A tryptophan on a loop of the target, a bacterial CENP-V/GFA domain-containing protein, offered the broadest ring in the site addressed by this nanobody binder. Every structure and every effect on binding described here was predicted by computation, not measured.

Target sequence: MTDQSVRMLAGRCLCGAVHFVVADEFRYAANCHCVDCRRTTGSAFKPFAGIERAKFTVTEGADHLQTYGEENAHNGRCGKCGSFLYSVVRDGDYVHVALGPLADEPTIRPSEHIFVGSKAPWYTINDELPQYWAHVAHGPPINR

Starting binder sequence: EVQLVESGGGLVQAGGSLRLSCVASGITIAGKAMAWYRQPPGNERDWVATILDDRGKYADSVKGRFTVSRDNAKNTLYLQMNSLEPEDTATYYCWDPDTYIWGQGTLVTVSS

Here is the predicted structure of the unmutated complex.
């Protein structure tokens, strides 16, 4: 047991077959416009937050999870309703949790749009967050 | 298992050229963003180039000398490095920004 309490966030798929918890200690959050994220979510972009894998736990319905990819890098979704829930990344060390399935509001907010070079032409970004053509470390935001 | 395996590094004299390859397995690289980074001895890992579709962007230090490309049929990313300088000495890594997976690297040494 720790002598400090950590706020835990609950999340679930649409049908309720899969539940998870994650510590409110996300290391980063972004809106990713890459083609793979758009295809994975069926959306204009994937809003996600990243955290060490050990701080994310499927609490119910693990036997209903459907994964796509490899043990060290894959997407997880509910096999009953299809809700996209998370990705395992960084060679298995991190998870990127989709923000939409969270029932509790995380403290973190996405701080940027990444891979805007692949942004859907039918979607208009209306916030003032920095927009990067690719990854954040590669120069100033393009903001168009 | 998703793996990225770089090759083509080696010792080259200043002014020379090398072509690095990164073979991907467990993922398909066609149509997605892929990147090259390098880590000079005793220094941090620096971004070199990113390909997105057919478009490349480059760090200022390599513009005009390096070209990123790919062969979708071979699932392979390339970095053509021309007019090499001793400052280009580094371990070169490919990186998949979707999975955040790094290759193991290939060493490039540029001697004067």
């Amino acid at each position: 047991m720790t002598d400090q309490s950590v706020r835990m966030l609950a999340g679930r798929c649409l049908c309720g077959a899969v539940h998870f918890v994650v510590a409110d200690e996300f290391r980063y959050a972004a809106n990713c416009h890459c083609v793979d994220c758009r295809r994975t979510t069926g959306s204009a972009f994937k809003p996600f937050a990243g955290i060490e894998r050990a701080k994310f736990t499927v609490t119910e319905g693990a036997d209903h999870l459907q994964t796509y990819g490899e043990e060290n890098a894959h997407n997880g979704r509910c096999g009953k309703c299809g809700s996209f829930l998370y990705s395992v990344v960084r060679d298995g060390d991190y998870v990127h949790v989709a923000l939409g399935p969270l029932a509790d509001e995380p403290t973190i907010r996405p701080s940027e749009h990444i891979f805007v070079g692949s942004k859907a032409p039918w979607y208009t970004i209306n916030d003032e967050l920095p927009q990067y053509w690719a990854h954040v470390a590669h120069g100033p935001p393009i903001n168009r | 298992e998703v793996q990225l395996v770089e090759s083509g590094g080696g010792l080259v004299q200043a002014g020379g050229s090398l072509r690095l390859s990164c073979v991907a397995s467990g993922i398909t690289i066609a149509g997605k963003a892929m990147a090259w980074y390098r880590q000079p001895p005793g220094n941090e890992r620096d971004w070199v180039a990113t390909i997105l579709d057919d478009r490349g962007k480059y760090a200022d230090s390599v513009k005009g000398r390096f070209t990123v490309s790919r062969d979708n049929a071979k699932n392979t990313l390339y970095l053509q490095m021309n007019s090499l300088e001793p400052e280009d000495t580094a371990t070169y890594y490919c990186w998949d920004p979707d999975t955040y997976i790094w290759g193991q690297g290939t060493l490039v040494t540029v001697s004067s």

Numbering ran sequentially along each chain, not by an antibody scheme. At the start, the binder's CDR2 loop covered that tryptophan, Trp133, while CDR1 and CDR3 met the target's Phe115. CDR3 also reached the target's Asp36 and Arg90, and the binder's framework lay against the target's Glu70 and His138.

The first variant had tyrosine in place of Lys57, which had rested on the target's Trp133, and glutamate in place of Tyr100, which had lain against the target's Arg90 and His96. It ranked far lower than the starting design. No reliable binding arrangement emerged, so contacts could not show which mutation was responsible.

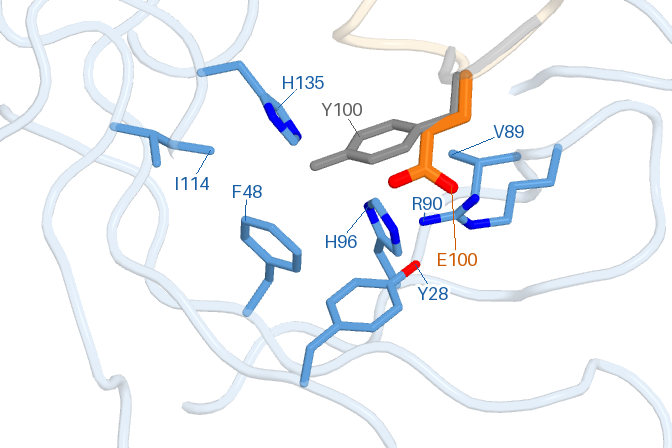
Glutamate (orange) in place of Tyr100 (gray), overlaid on the earlier pose, with target residues including Arg90 and His96 in blue. These views use one predicted model apiece and draw its polar contacts as dashes; only those that persist from model to model count as bonds in the text.

Next came histidine in place of Gly56, which had no steady partner, and leucine in place of Tyr100, the neighbor of the target's Arg90 and His96. The pair was computed to be strongly unfavorable. The binder could not be placed with confidence, leaving the cause open.

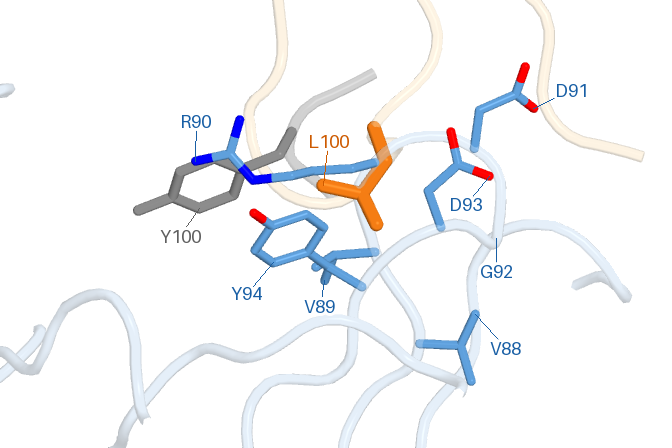
Leucine in place of Tyr100, overlaid on the earlier pose near the target's Val89, Arg90 and Asp91.

Asparagine in place of Asp53 was combined with histidine in place of Asp98. Asp53 had made no lasting contact, whereas Asp98 had pressed against the target's Asp36. This variant ranked higher and became the running best. Asn53 formed a hydrogen bond to the backbone of the target's Gly117, as the binder's Arg55 lost its own. His98 kept the contact with Asp36 without bringing two negative charges together. Relief of that repulsion was a plausible explanation, although neither mutation was tested alone.

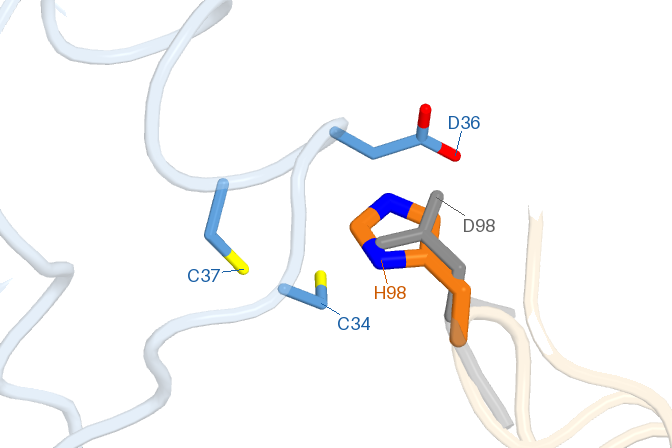
Histidine in place of Asp98, beside the target's Cys34, Asp36 and Cys37.

The following variant carried serine in place of Thr50, which had touched the target's Trp133 and His138, and histidine in place of Tyr100, which had met the target's Arg90 and His96. It ranked far below the running best. Ser50 retained a hydrogen bond to His138 but lost the packing against both rings, while His100 kept its neighbors and added a hydrogen bond to Arg90. The smaller side chains may have given up useful nonpolar surface.

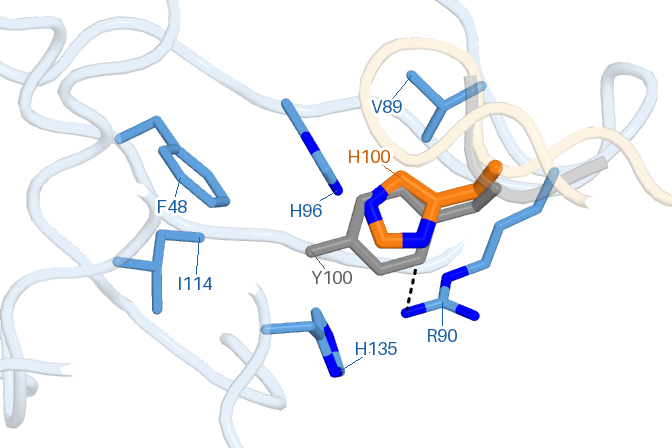
Histidine in place of Tyr100, among the target's Arg90, His96 and His135.

In CDR1, proline in place of Gly26 accompanied valine in place of Ala33. The glycine had grazed the target's Glu70, and the alanine had sat on the target's Phe115. The computed effect was highly unfavorable. Both new residues packed against those same partners, but the binder's Thr50 and Trp95 stopped packing against the target's His138. Extra bulk or a stiffer backbone may have altered how the binder was seated.

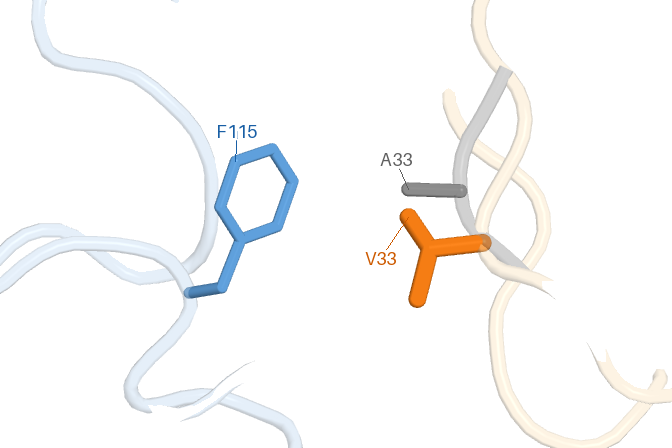
Valine in place of Ala33, next to the target's Phe115.

Another variant put aspartate in place of Gly31, which had no regular contact, and glycine in place of Pro97, which had leaned on the target's Phe115. It was computed to be favorable, and both mutations were carried forward. Asp31 only brushed the target's Val35 and Arg39, and Gly97 hardly reached Phe115. Elsewhere, the binder's Lys32 gained a salt bridge to the target's Asp36, and its Tyr100 reached the target's His135. The benefit may therefore have been indirect, arising as the loops resettled.

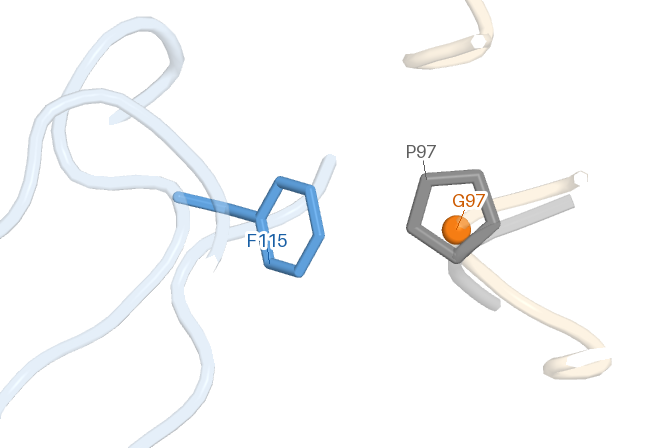
Glycine in place of Pro97, next to the target's Phe115.

Asparagine in place of Thr99 was then paired with glutamate in place of Tyr100. Thr99 had touched the target's Ala73 and shared a backbone hydrogen bond with its Arg90; Tyr100 had contacted the target's Arg90, His96 and His135. The ranking was essentially unchanged, and the running best stood. Asn99 preserved the threonine's contacts, and Glu100 formed a salt bridge with Arg90, perhaps offsetting the lost histidine contacts. Tyrosine was thus replaceable in this setting.

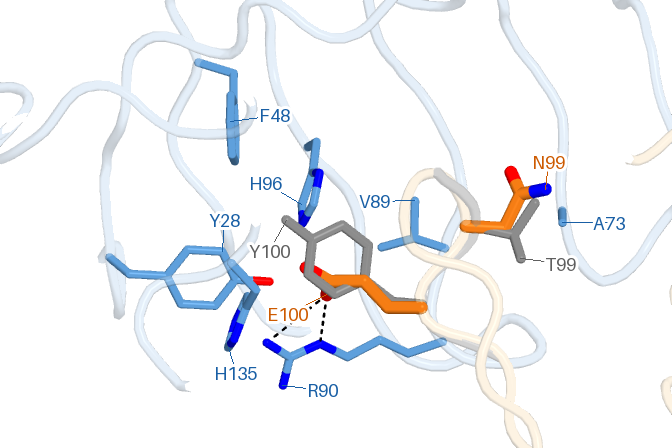
Asparagine in place of Thr99 and glutamate in place of Tyr100, near the target's Ala73, Arg90 and His96.

The next mutations were aspartate in place of Asn53, which had bonded to the target's Gly117, and tyrosine in place of His98, which had rested on the target's Asp36. Together they ranked much lower. Neither new residue found a steady partner, the binder shifted, and its first two residues lost contacts with the target's Glu70 and Asn72. The replaced pair had probably helped to hold its orientation.

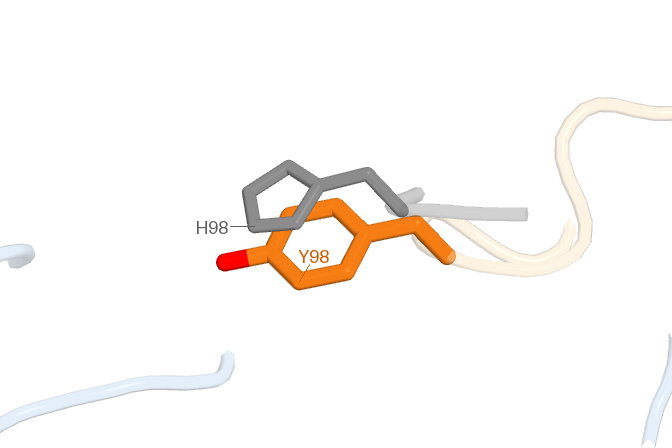
Tyrosine in place of His98, with the earlier binder overlaid on the new pose and no target residue near enough to draw.

Glutamate in place of Asp31 was tried with leucine in place of Thr50. Asp31 had skimmed the target's Val35 and Arg39, while Thr50 had touched the target's Trp133 and hydrogen-bonded to its His138. This combination was computed to be unfavorable. Glu31 made a salt bridge with Arg39, and Leu50 packed against the target's Trp133, Ala134 and His138. Leucine, however, had no hydroxyl, and losing the hydrogen bond may have outweighed the gains.

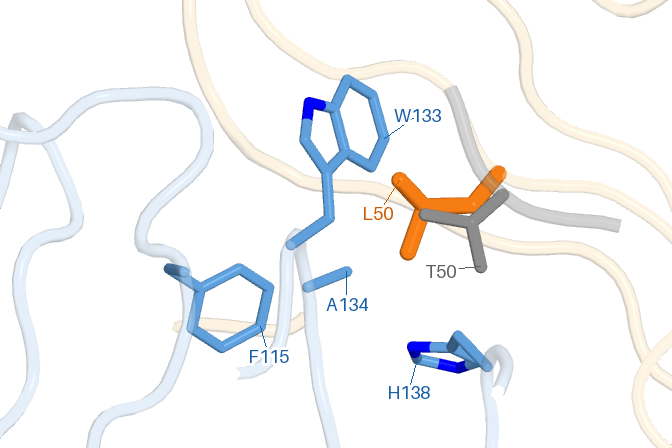
Leucine in place of Thr50, among the target's Phe115, Trp133, Ala134 and His138.

Two starting residues then returned: glycine in place of Asp31, at the fringe of the target's Val35 and Arg39, and aspartate in place of His98, against the target's Asp36. The variant ranked far lower and gave no dependable pose. Renewed repulsion from Asp36 was a reasonable suspicion, but there were no contacts to confirm it.

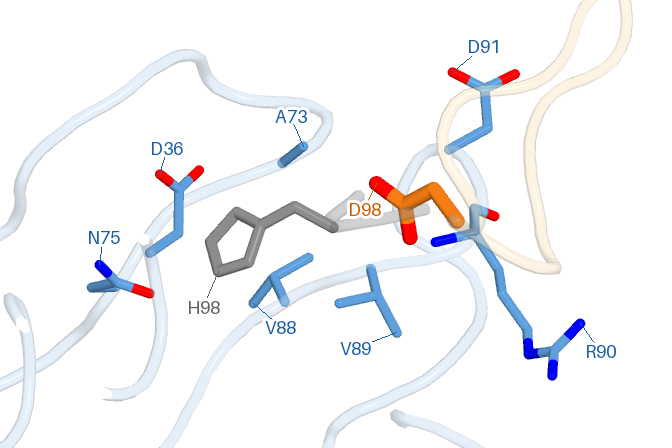
Aspartate in place of His98, overlaid on the earlier pose near the target's Asp36, Asn75 and Arg90.

Isoleucine in place of Gly26 came with arginine in place of Lys32. The old residues had, respectively, grazed the target's Glu70 and formed a salt bridge with its Asp36. The computed effect was about neutral, and neither mutation was kept. Ile26 lay against Glu70 and Arg32 maintained the bridge, suggesting that either positive side chain could serve.

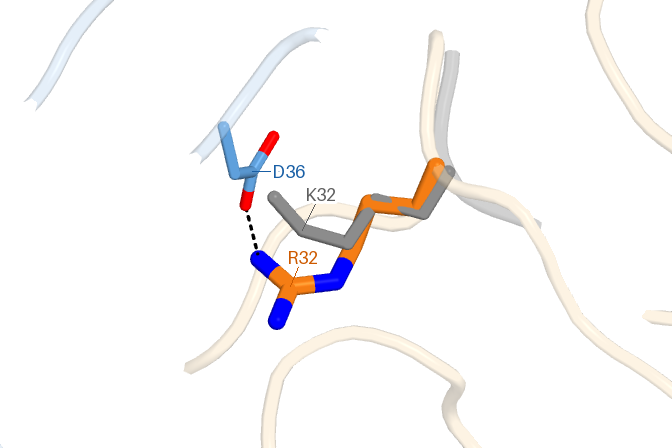
Arginine in place of Lys32, beside the target's Asp36.

A further variant had tyrosine in place of Lys57, a neighbor of the target's Trp133, and tyrosine in place of Ile101, which had touched the target's Asp91. It was computed to be very unfavorable, and no trustworthy complex was obtained. Both variants containing Tyr57 had now behaved this way, which cast suspicion on that mutation without isolating it.

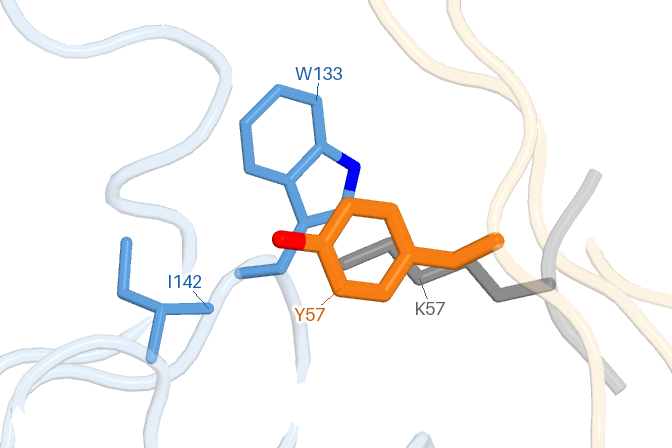
Tyrosine in place of Lys57, near the target's Trp133 and Ile142.

Glutamate in place of Asp31 was next joined by glutamine in place of Leu52. Asp31 had scarcely reached the target's Val35 and Arg39, and Leu52 had covered the target's Gly117 and Trp133. Ranking higher, this variant took over as the running best. Glu31, longer by one carbon, formed a salt bridge with Arg39. Gln52 kept the leucine's packing and added hydrogen bonds to the target's Ser118, at both side chain and backbone, and to the backbone of Trp133. The pair probably helped by adding polar interactions while preserving existing ones.

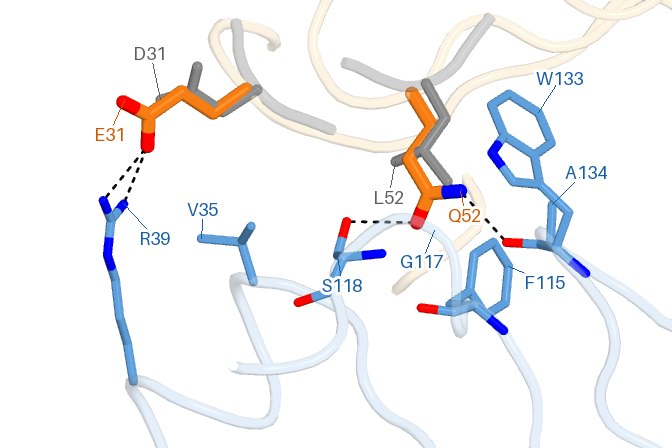
Glutamate in place of Asp31 and glutamine in place of Leu52, with the target's Arg39, Gly117, Ser118 and Trp133.

Arginine in place of Lys32, the partner of the target's Asp36, was combined with threonine in place of Trp95, which had spanned the target's Phe115, His135 and His138. The result ranked lower. Arg32 held the salt bridge, but Thr95 made no steady contact. Because arginine had been tolerated in an earlier pair, removal of the large ring was the likelier cause.

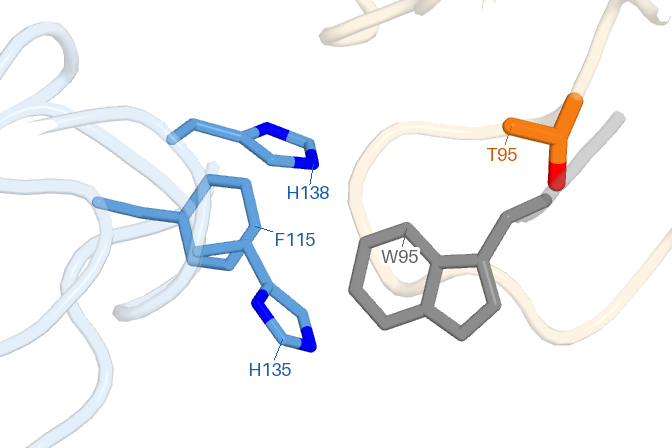
Threonine in place of Trp95, near the target's Phe115, His135 and His138.

Adjacent mutations put asparagine in place of Lys32 and lysine in place of Ala33, where the binder had met the target's Asp36 and Phe115, respectively. They were computed to be strongly unfavorable, and the binder's position became uncertain. Removing a salt bridge and crowding a long, charged side chain against a phenyl ring could each have contributed.

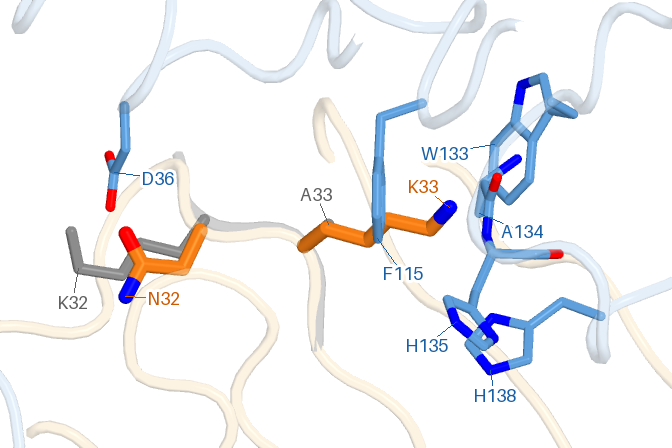
Asparagine in place of Lys32 and lysine in place of Ala33, overlaid on the earlier pose near the target's Asp36 and Phe115.

In CDR3, leucine in place of Gly97 accompanied asparagine in place of Tyr100. The glycine had lightly touched the target's Phe115, and the tyrosine had lain against the target's Arg90, His96 and His135. This variant ranked far lower. Leu97 packed against Phe115 and His135, but Asn100 only grazed the target's Arg90 and Asp91, and the binder's Val2 lost the target's Glu70 and Asn72. The new packing apparently either displaced other contacts or failed to compensate for their loss.

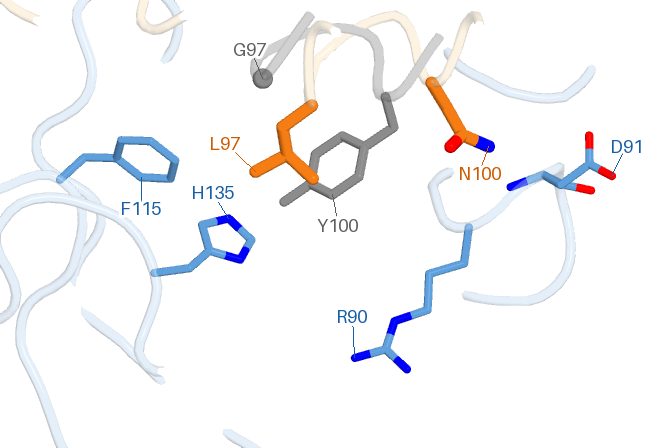
Leucine in place of Gly97 and asparagine in place of Tyr100, with the earlier binder overlaid on the new pose, near the target's Arg90, Phe115 and His135.

The best design overall carried Glu31, Gln52, Asn53, Gly97 and His98. It ranked far higher than the starting nanobody, and its interface was predicted with confidence.

Final binder sequence: EVQLVESGGGLVQAGGSLRLSCVASGITIAEKAMAWYRQPPGNERDWVATIQNDRGKYADSVKGRFTVSRDNAKNTLYLQMNSLEPEDTATYYCWDGHTYIWGQGTLVTVSS

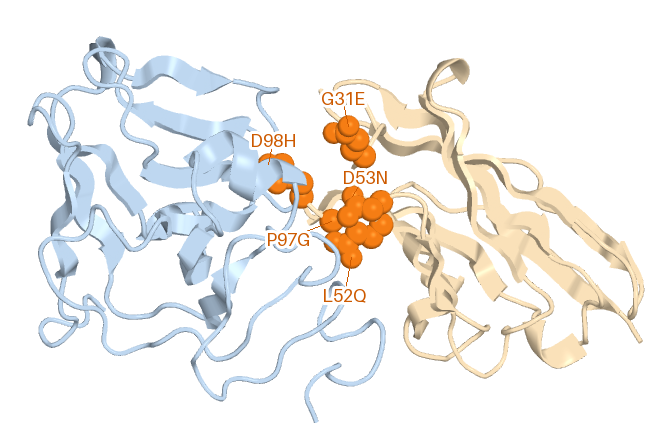
The whole final complex, with the target pale blue, the binder pale orange and the side chains that differ from the start as orange spheres.

The predictions favored a binder that covered the target's rings at Phe115, Trp133, His135 and His138, using a large aromatic side chain at binder position 95, small residues at 33 and 97, and threonine at 50 for both packing and hydrogen bonding, supported by framework Tyr37 and Trp47. Around this core they favored complementary charges: glutamate at 31 for the target's Arg39, and a positive residue at 32 with histidine at 98 for the target's Asp36. Amide side chains at binder positions 52 and 53 suited the target's loop at Gly117 and Ser118. Binder position 100 engaged the target's Arg90 as tyrosine or, in one setting, about equally well as glutamate. With the caution that every mutation came in a pair, the predictions argued against giving the binder an acid or tyrosine at 98, tyrosine at 57, added bulk at 33 or 97, a small residue at 95, serine or leucine at 50, or leucine, histidine or asparagine at 100.